Substitutions in a minibinder against a Rhizobium TIGR01244 family phosphatase

Target, the Rhizobium TIGR01244 family phosphatase: MHRILPPKEPQMSIRSIDPSFHVTSQIKPSQLREIAELGFKTVICMRPDKEGFLQPSFEEVEEAARGAGLEAHYLPVIPGSISFDQARQLKELLANQSGPILAYCASGMRCVAAYDLAKRA

Starting binder: SEKERYLREMIELLKGIRDKYKDDKLVRMAAENDIKALEAEPFNILKAFDEHAELKEAFEEYEKKKGVKLSEGTRRAMERIEALLHKLL

Backbone model:
């Protein structure tokens, strides 16, 4: 009796904050085509480069996003140090997008905090 | 307090992980950093979530390098830690 391989795990845990704004943990360049296929038009990196041991650079993610037809924006946020200026920048990105946004950092939680502040800015 | 109880439980789970995986440098260091974030004064919930994400990334690399899945006990501990972090939000 041959062993049946288990089905593939879901690749990403995406949390929908609202119809236009979604968050996730760190993404890999290899995932950008799937992200585009899910219907996203923009990715926002809120994780500063060189923060984690296995972290792809924003440049690597941006190049893969461009190849998949996605916009990519760099809005790095240090945990616990989200400024009103950064919140206003996020608010402007939200206002100017033609489709749903996927934002990421290490865990996605900085993105949630930034979104909450942007809503009140 | 309930916050102190949650932090204590998470730290105990992470100490178990650190000890169990002490021979894997990346997992051990990520677990230690997660503990430090939970012990920090003042406590920074966003930093704690980020360090937990780093530990999850370390375990993904561990599984890839070893060609294994994490034990049920380790998986449950990681899920419990994440659930407790959400309760502190």

All structures and effects on binding described here come from computed models of the complex, not from measurement.

1. The first variant applies E61L/K69Q/L89K to the starting design, the initial template. Binder Glu61 rests against target Leu54 and binder Leu89 against target Met109, while Lys69 has no stable contact. The variant is predicted to bind far worse. It cannot be placed reliably on the target, so its contacts are unknown. A charged lysine beside the nonpolar Met109 may contribute, but the substitutions cannot be separated.

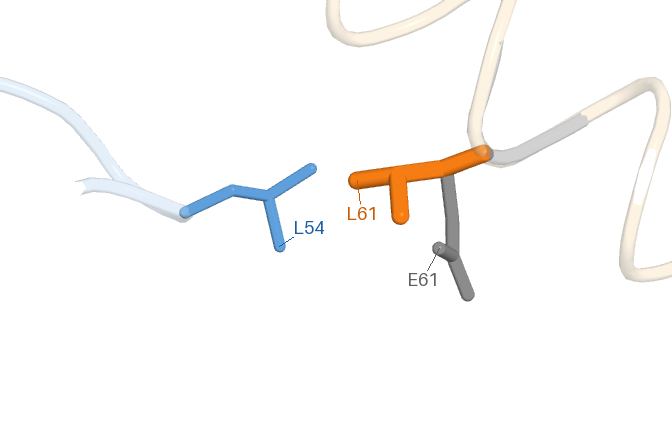
E61L beside target Leu54, with the variant overlaid on the template's pose, the old side chain in gray, the new one in orange and the target in blue. Only one of the repeated predictions is pictured each time, with dashes for its possible hydrogen bonds; the text counts only contacts that most of the models share.

2. H52A/A58V/F59L alters three residues of binder helix 3, none in steady contact with the target. The result is a large predicted gain, and the variant becomes the template. Val58 only grazes target Phe53 and Leu54, and Ala52 and Leu59 make no lasting contact, yet binder Leu46 now meets target Pro79 and binder Glu54 meets target Phe53. The effect may therefore be indirect, with the substitutions together seating the helix better.

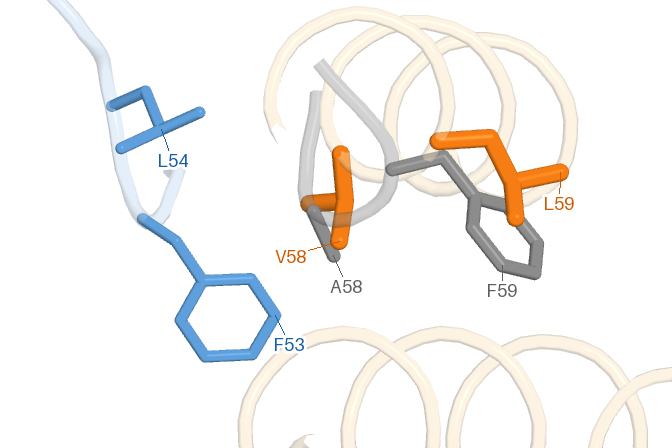
A58V and F59L, with target Phe53 and Leu54.

3. In M29R/A30G/F49V/K64E, binder Met29 and Ala30 originally lie against target Phe53, Phe49 touches target Met109, and Lys64 has no regular partner. Predicted affinity decreases. Arg29 and Val49 keep the same neighbors, but Gly30 scarcely reaches Phe53. Reduced nonpolar surface and a flexible glycine within helix 2 are both plausible causes.

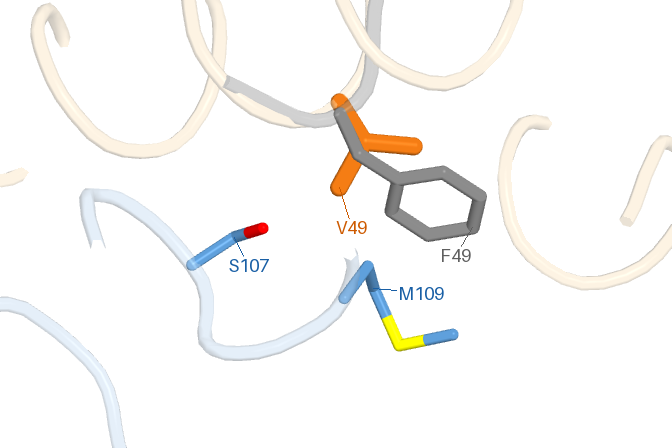
F49V, with target Ser107 and Met109.

4. E54M replaces a binder glutamate that forms a salt bridge with target Arg47, lies against target Gly52 and Phe53, and hydrogen-bonds to the Phe53 backbone. This variant is expected to be a much weaker binder. Met54 instead contacts target Glu51 and Ala106. Methionine cannot reproduce the carboxylate's charge pairing or hydrogen bond, which likely accounts for the loss.

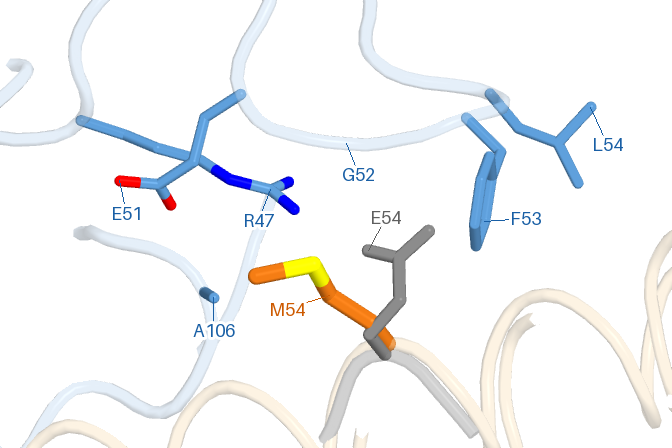
E54M, with target Arg47, Glu51, Gly52, Phe53 and Ala106.

5. L26I/F49Y/L89N changes binder Leu26, which touches target Phe53, and Phe49 and Leu89, which both touch target Met109. The variant is predicted to bind worse. Ile26 and Tyr49 retain their partners, whereas Asn89 only brushes Met109. More polar surroundings probably suit the methionine less well, although the altered branching at position 26 could also matter.

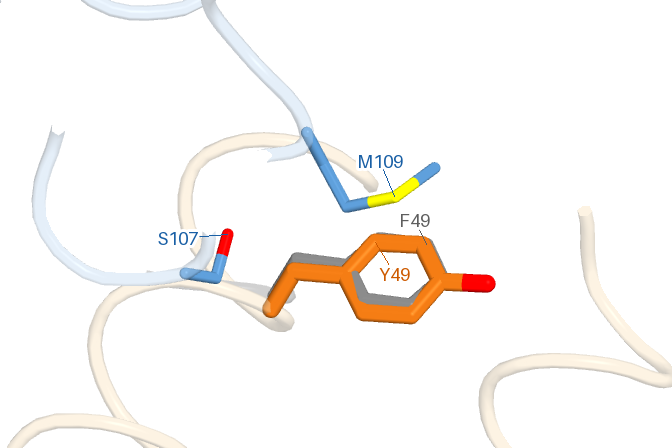
F49Y, with target Ser107 and Met109.

6. Next comes N44D/F49A/E61D/V68F. In the template, Asn44 hydrogen-bonds to the backbone of target Pro79, Phe49 contacts target Met109, Glu61 contacts target Leu54, and Val68 has no steady partner. A large predicted loss follows, with no dependable model of the complex. Aspartate cannot donate the asparagine's hydrogen bond and alanine lacks the ring that met Met109, so either could contribute.

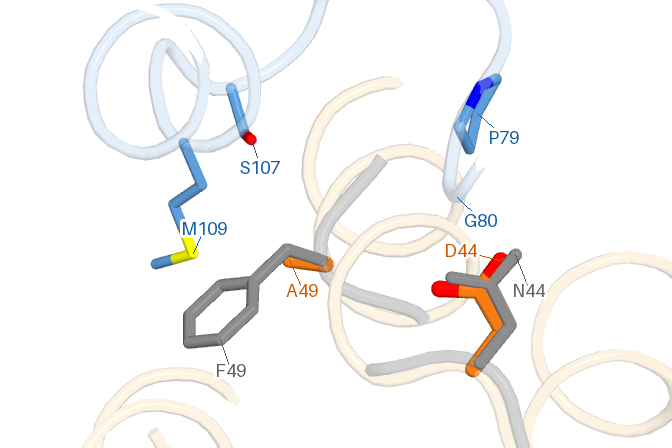
F49A and N44D, with target Pro79, Gly80, Ser107 and Met109.

7. L26V shortens a binder side chain that lies against target Phe53. Predicted affinity decreases. Val26 still touches the ring, so the contacts alone do not explain the result. A β-branched residue may fit less closely or favor the helix less, which would also agree with the isoleucine in variant 5.

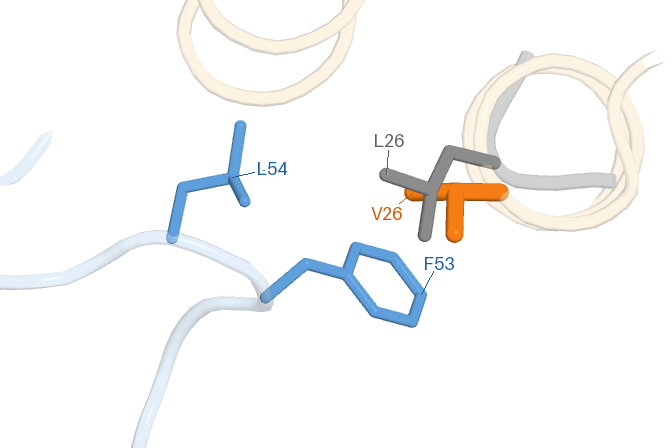
L26V, with target Phe53 and Leu54.

8. N33V/E63L/G67R involves binder Asn33, which just reaches target Phe53, and Glu63 and Gly67, which make no stable contact. The variant is predicted to bind far worse, and no reliable binding arrangement emerges. The original contacts offer little explanation. The binder's own fold may suffer, for example if its loop needs the flexibility of Gly67.

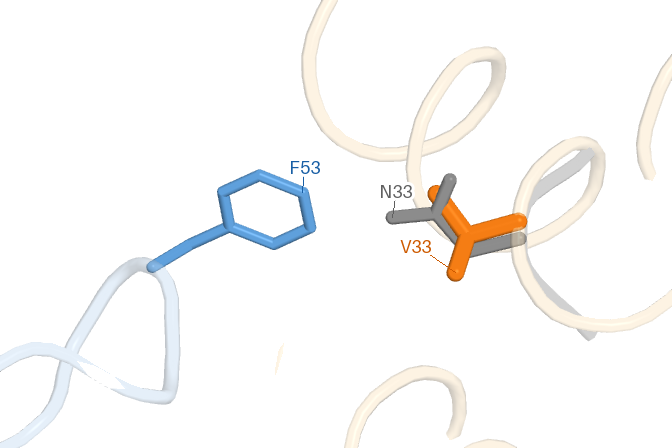
N33V overlaid on the template's pose, with target Phe53.

9. L46Q exchanges a binder leucine in contact with target Pro79 and Met109. Predicted affinity decreases sharply, and the binder's position on the target becomes uncertain. Because glutamine is of similar size but polar, this single substitution suggests that the site needs a hydrophobic side chain.

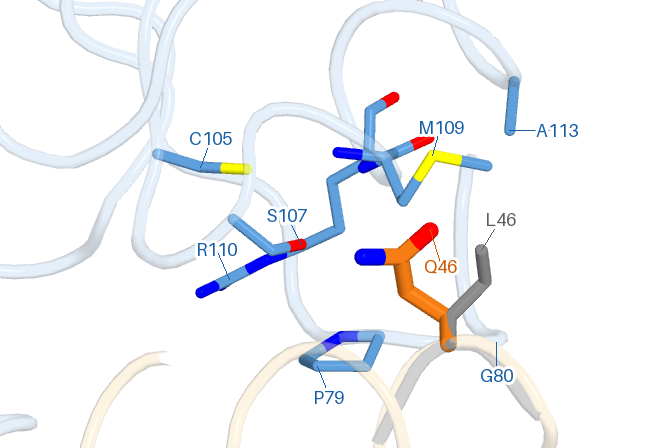
L46Q overlaid on the template's pose, with target residues including Pro79, Met109 and Arg110.

10. H86F replaces a histidine in binder helix 4 that has no consistent target contact. The variant is predicted to bind better and becomes the template. Phe86 settles against target Met109, joining binder Leu46, Phe49 and Leu89. The nonpolar ring probably helps bury the methionine more fully.

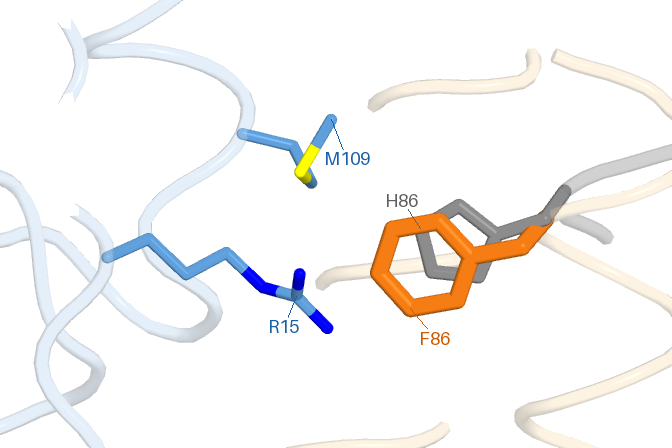
H86F, with target Arg15 and Met109.

11. In K47M/K64R/K69T/L89W, binder Lys47 initially grazes target Pro79, Leu89 contacts target Met109, and Lys64 and Lys69 lack steady partners. The variant is expected to be a stronger binder and is carried forward as the template. Met47 now rests on Pro79 and Trp89 on Met109, although binder Asn44 loses its hydrogen bond to the Pro79 backbone. Added nonpolar surface at positions 47 and 89 is the likely reason, but neither is tested alone.

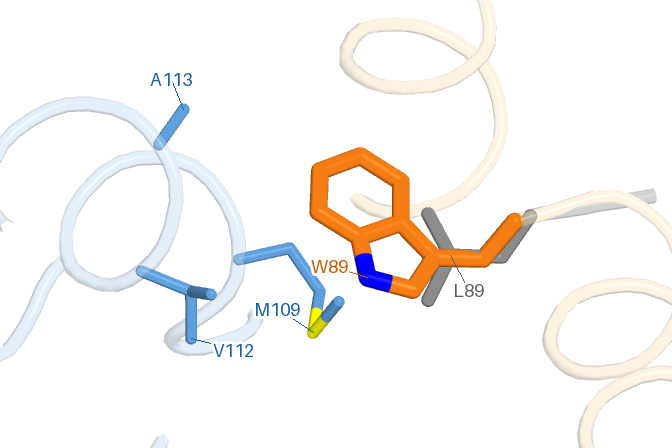
L89W, with target Met109, Val112 and Ala113.

12. N44Y/E54A/R64F changes binder Asn44, lightly touching target Pro79 and Gly80; Glu54, bonded to target Arg47 and the Phe53 backbone; and Arg64, without stable contact. The predicted loss is large. None of the new residues engages the target steadily. Binder Glu57 pairs with Arg47 instead, but binder Met29 and Ala30 leave Phe53, and binder Asp50 loses its hydrogen bond to target Ser107. Together with variant 4, this suggests that Glu54 helps position the wider interface.

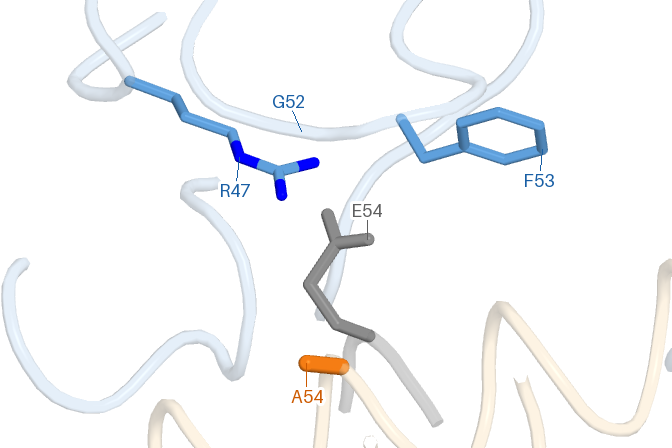
E54A, with target Arg47, Gly52 and Phe53.

13. E57P substitutes a glutamate in binder helix 3 that lies against target Leu54. The variant is expected to bind much more weakly, and its complex cannot be modelled with confidence. Proline lacks a backbone amide hydrogen and probably distorts the helix that carries most of the interface.

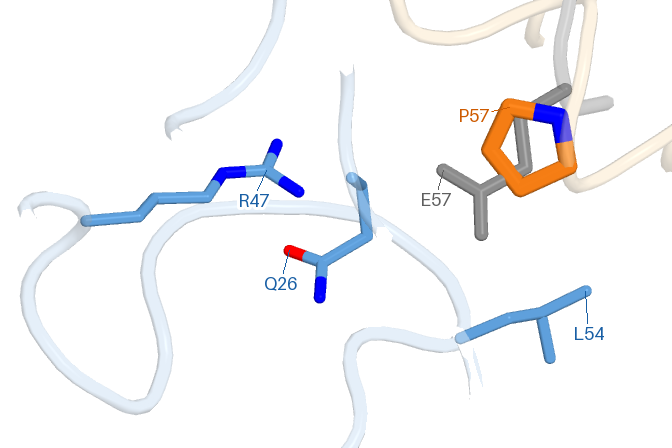
E57P, with target Gln26, Arg47 and Leu54.

14. N33R/F49L/E54D alters binder Asn33 at the edge of target Phe53, Phe49 on target Met109, and Glu54, the partner of target Arg47, Gly52 and Phe53. Predicted affinity decreases greatly. Asp54 keeps the salt bridge and backbone hydrogen bond but no longer packs against Phe53, and binder Met47 leaves target Pro79. Leu49 still meets Met109, while binder Arg33, Asp50 and Val58 gain contact with target Phe53, the Ser107 backbone and Leu54, respectively. These mixed changes explain the result poorly, though the smaller side chains at 49 and 54 may compromise the fit.

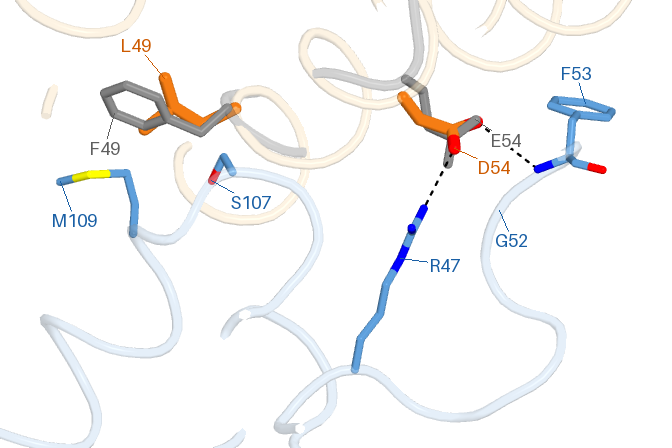
E54D and F49L, with target Arg47, Gly52, Phe53, Ser107 and Met109.

15. M47K/R64K/T69S/W89L restores three earlier residues and places serine at position 69. Binder Met47 contacts target Pro79 and Trp89 contacts target Met109, while Arg64 and Thr69 have no lasting partners. The outcome is a predicted loss. Lys47 only skims Pro79, and Leu89 stays on Met109 with a smaller side chain. This mirrors variant 11 and supports the same hydrophobic explanation, again without separating the positions.

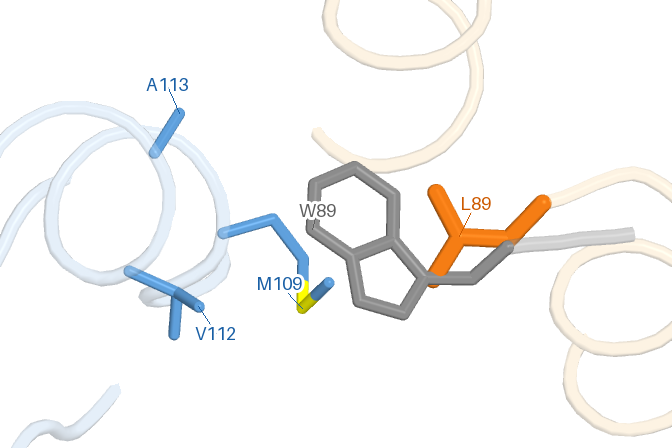
W89L, with target Met109, Val112 and Ala113.

16. E72P replaces a glutamate in binder helix 4 that makes no steady target contact. Predicted binding is essentially unchanged, and the template is retained. Pro72 also stays clear of the target, although binder Met47 loses its packing against target Pro79. Proline is probably tolerated here, unlike at position 57, because it sits near the start of a helix and away from the interface.

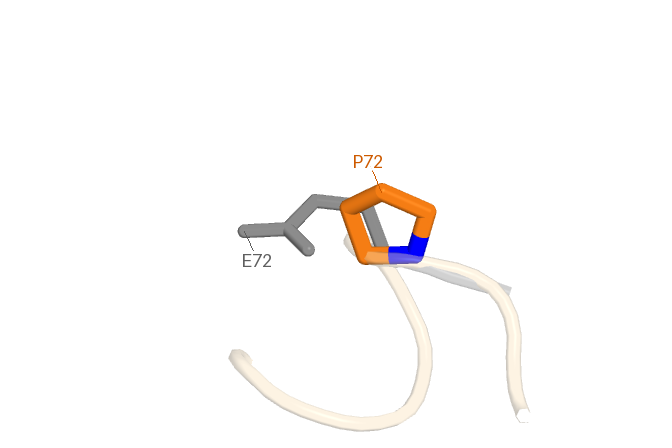
E72P, with no target residue near enough to be drawn.

The best design is variant 11, which carries K47M/H52A/A58V/F59L/K64R/K69T/H86F/L89W. It has a confidently modelled interface and is predicted to bind far better than the starting design.

Final binder: SEKERYLREMIELLKGIRDKYKDDKLVRMAAENDIKALEAEPFNILMAFDEAAELKEVLEEYERKKGVTLSEGTRRAMERIEALLFKLW

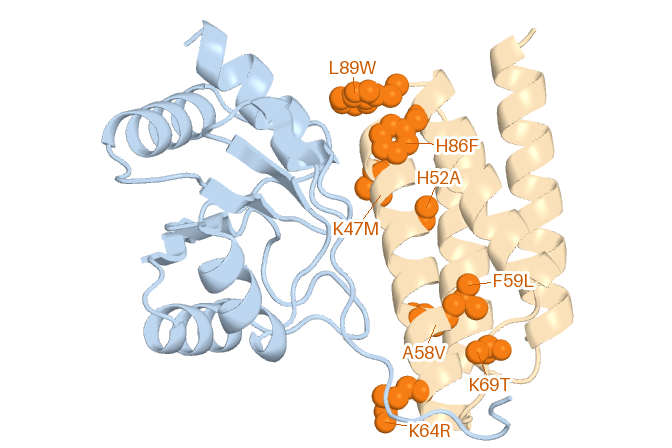
The final complex, with the target in pale blue, the binder in pale orange and side chains that differ from the start as orange spheres.

The predictions favor a binder that covers two nonpolar areas of this target and makes well-fitted polar contacts between them. Target Met109 is surrounded by binder Leu46, Phe49, Phe86 and Trp89, with Leu46 and Met47 also covering target Pro79; sizeable hydrophobic side chains suit these positions. Target Phe53 is met by binder Leu26, Met29 and Ala30, with leucine preferred to valine at 26, while binder Glu57 and Glu61 lie against target Leu54.

Between these areas, the models favor glutamate at binder position 54, where it reaches both target Arg47 and the Phe53 backbone. Binder Asp50 engages target Ser107 and Arg110, although no variant tests it. Ala52, Val58 and Leu59 in the binder are favored as a group despite little direct contact. The predictions argue against polar or smaller residues around target Met109, replacement of binder Glu54, and proline within helix 3.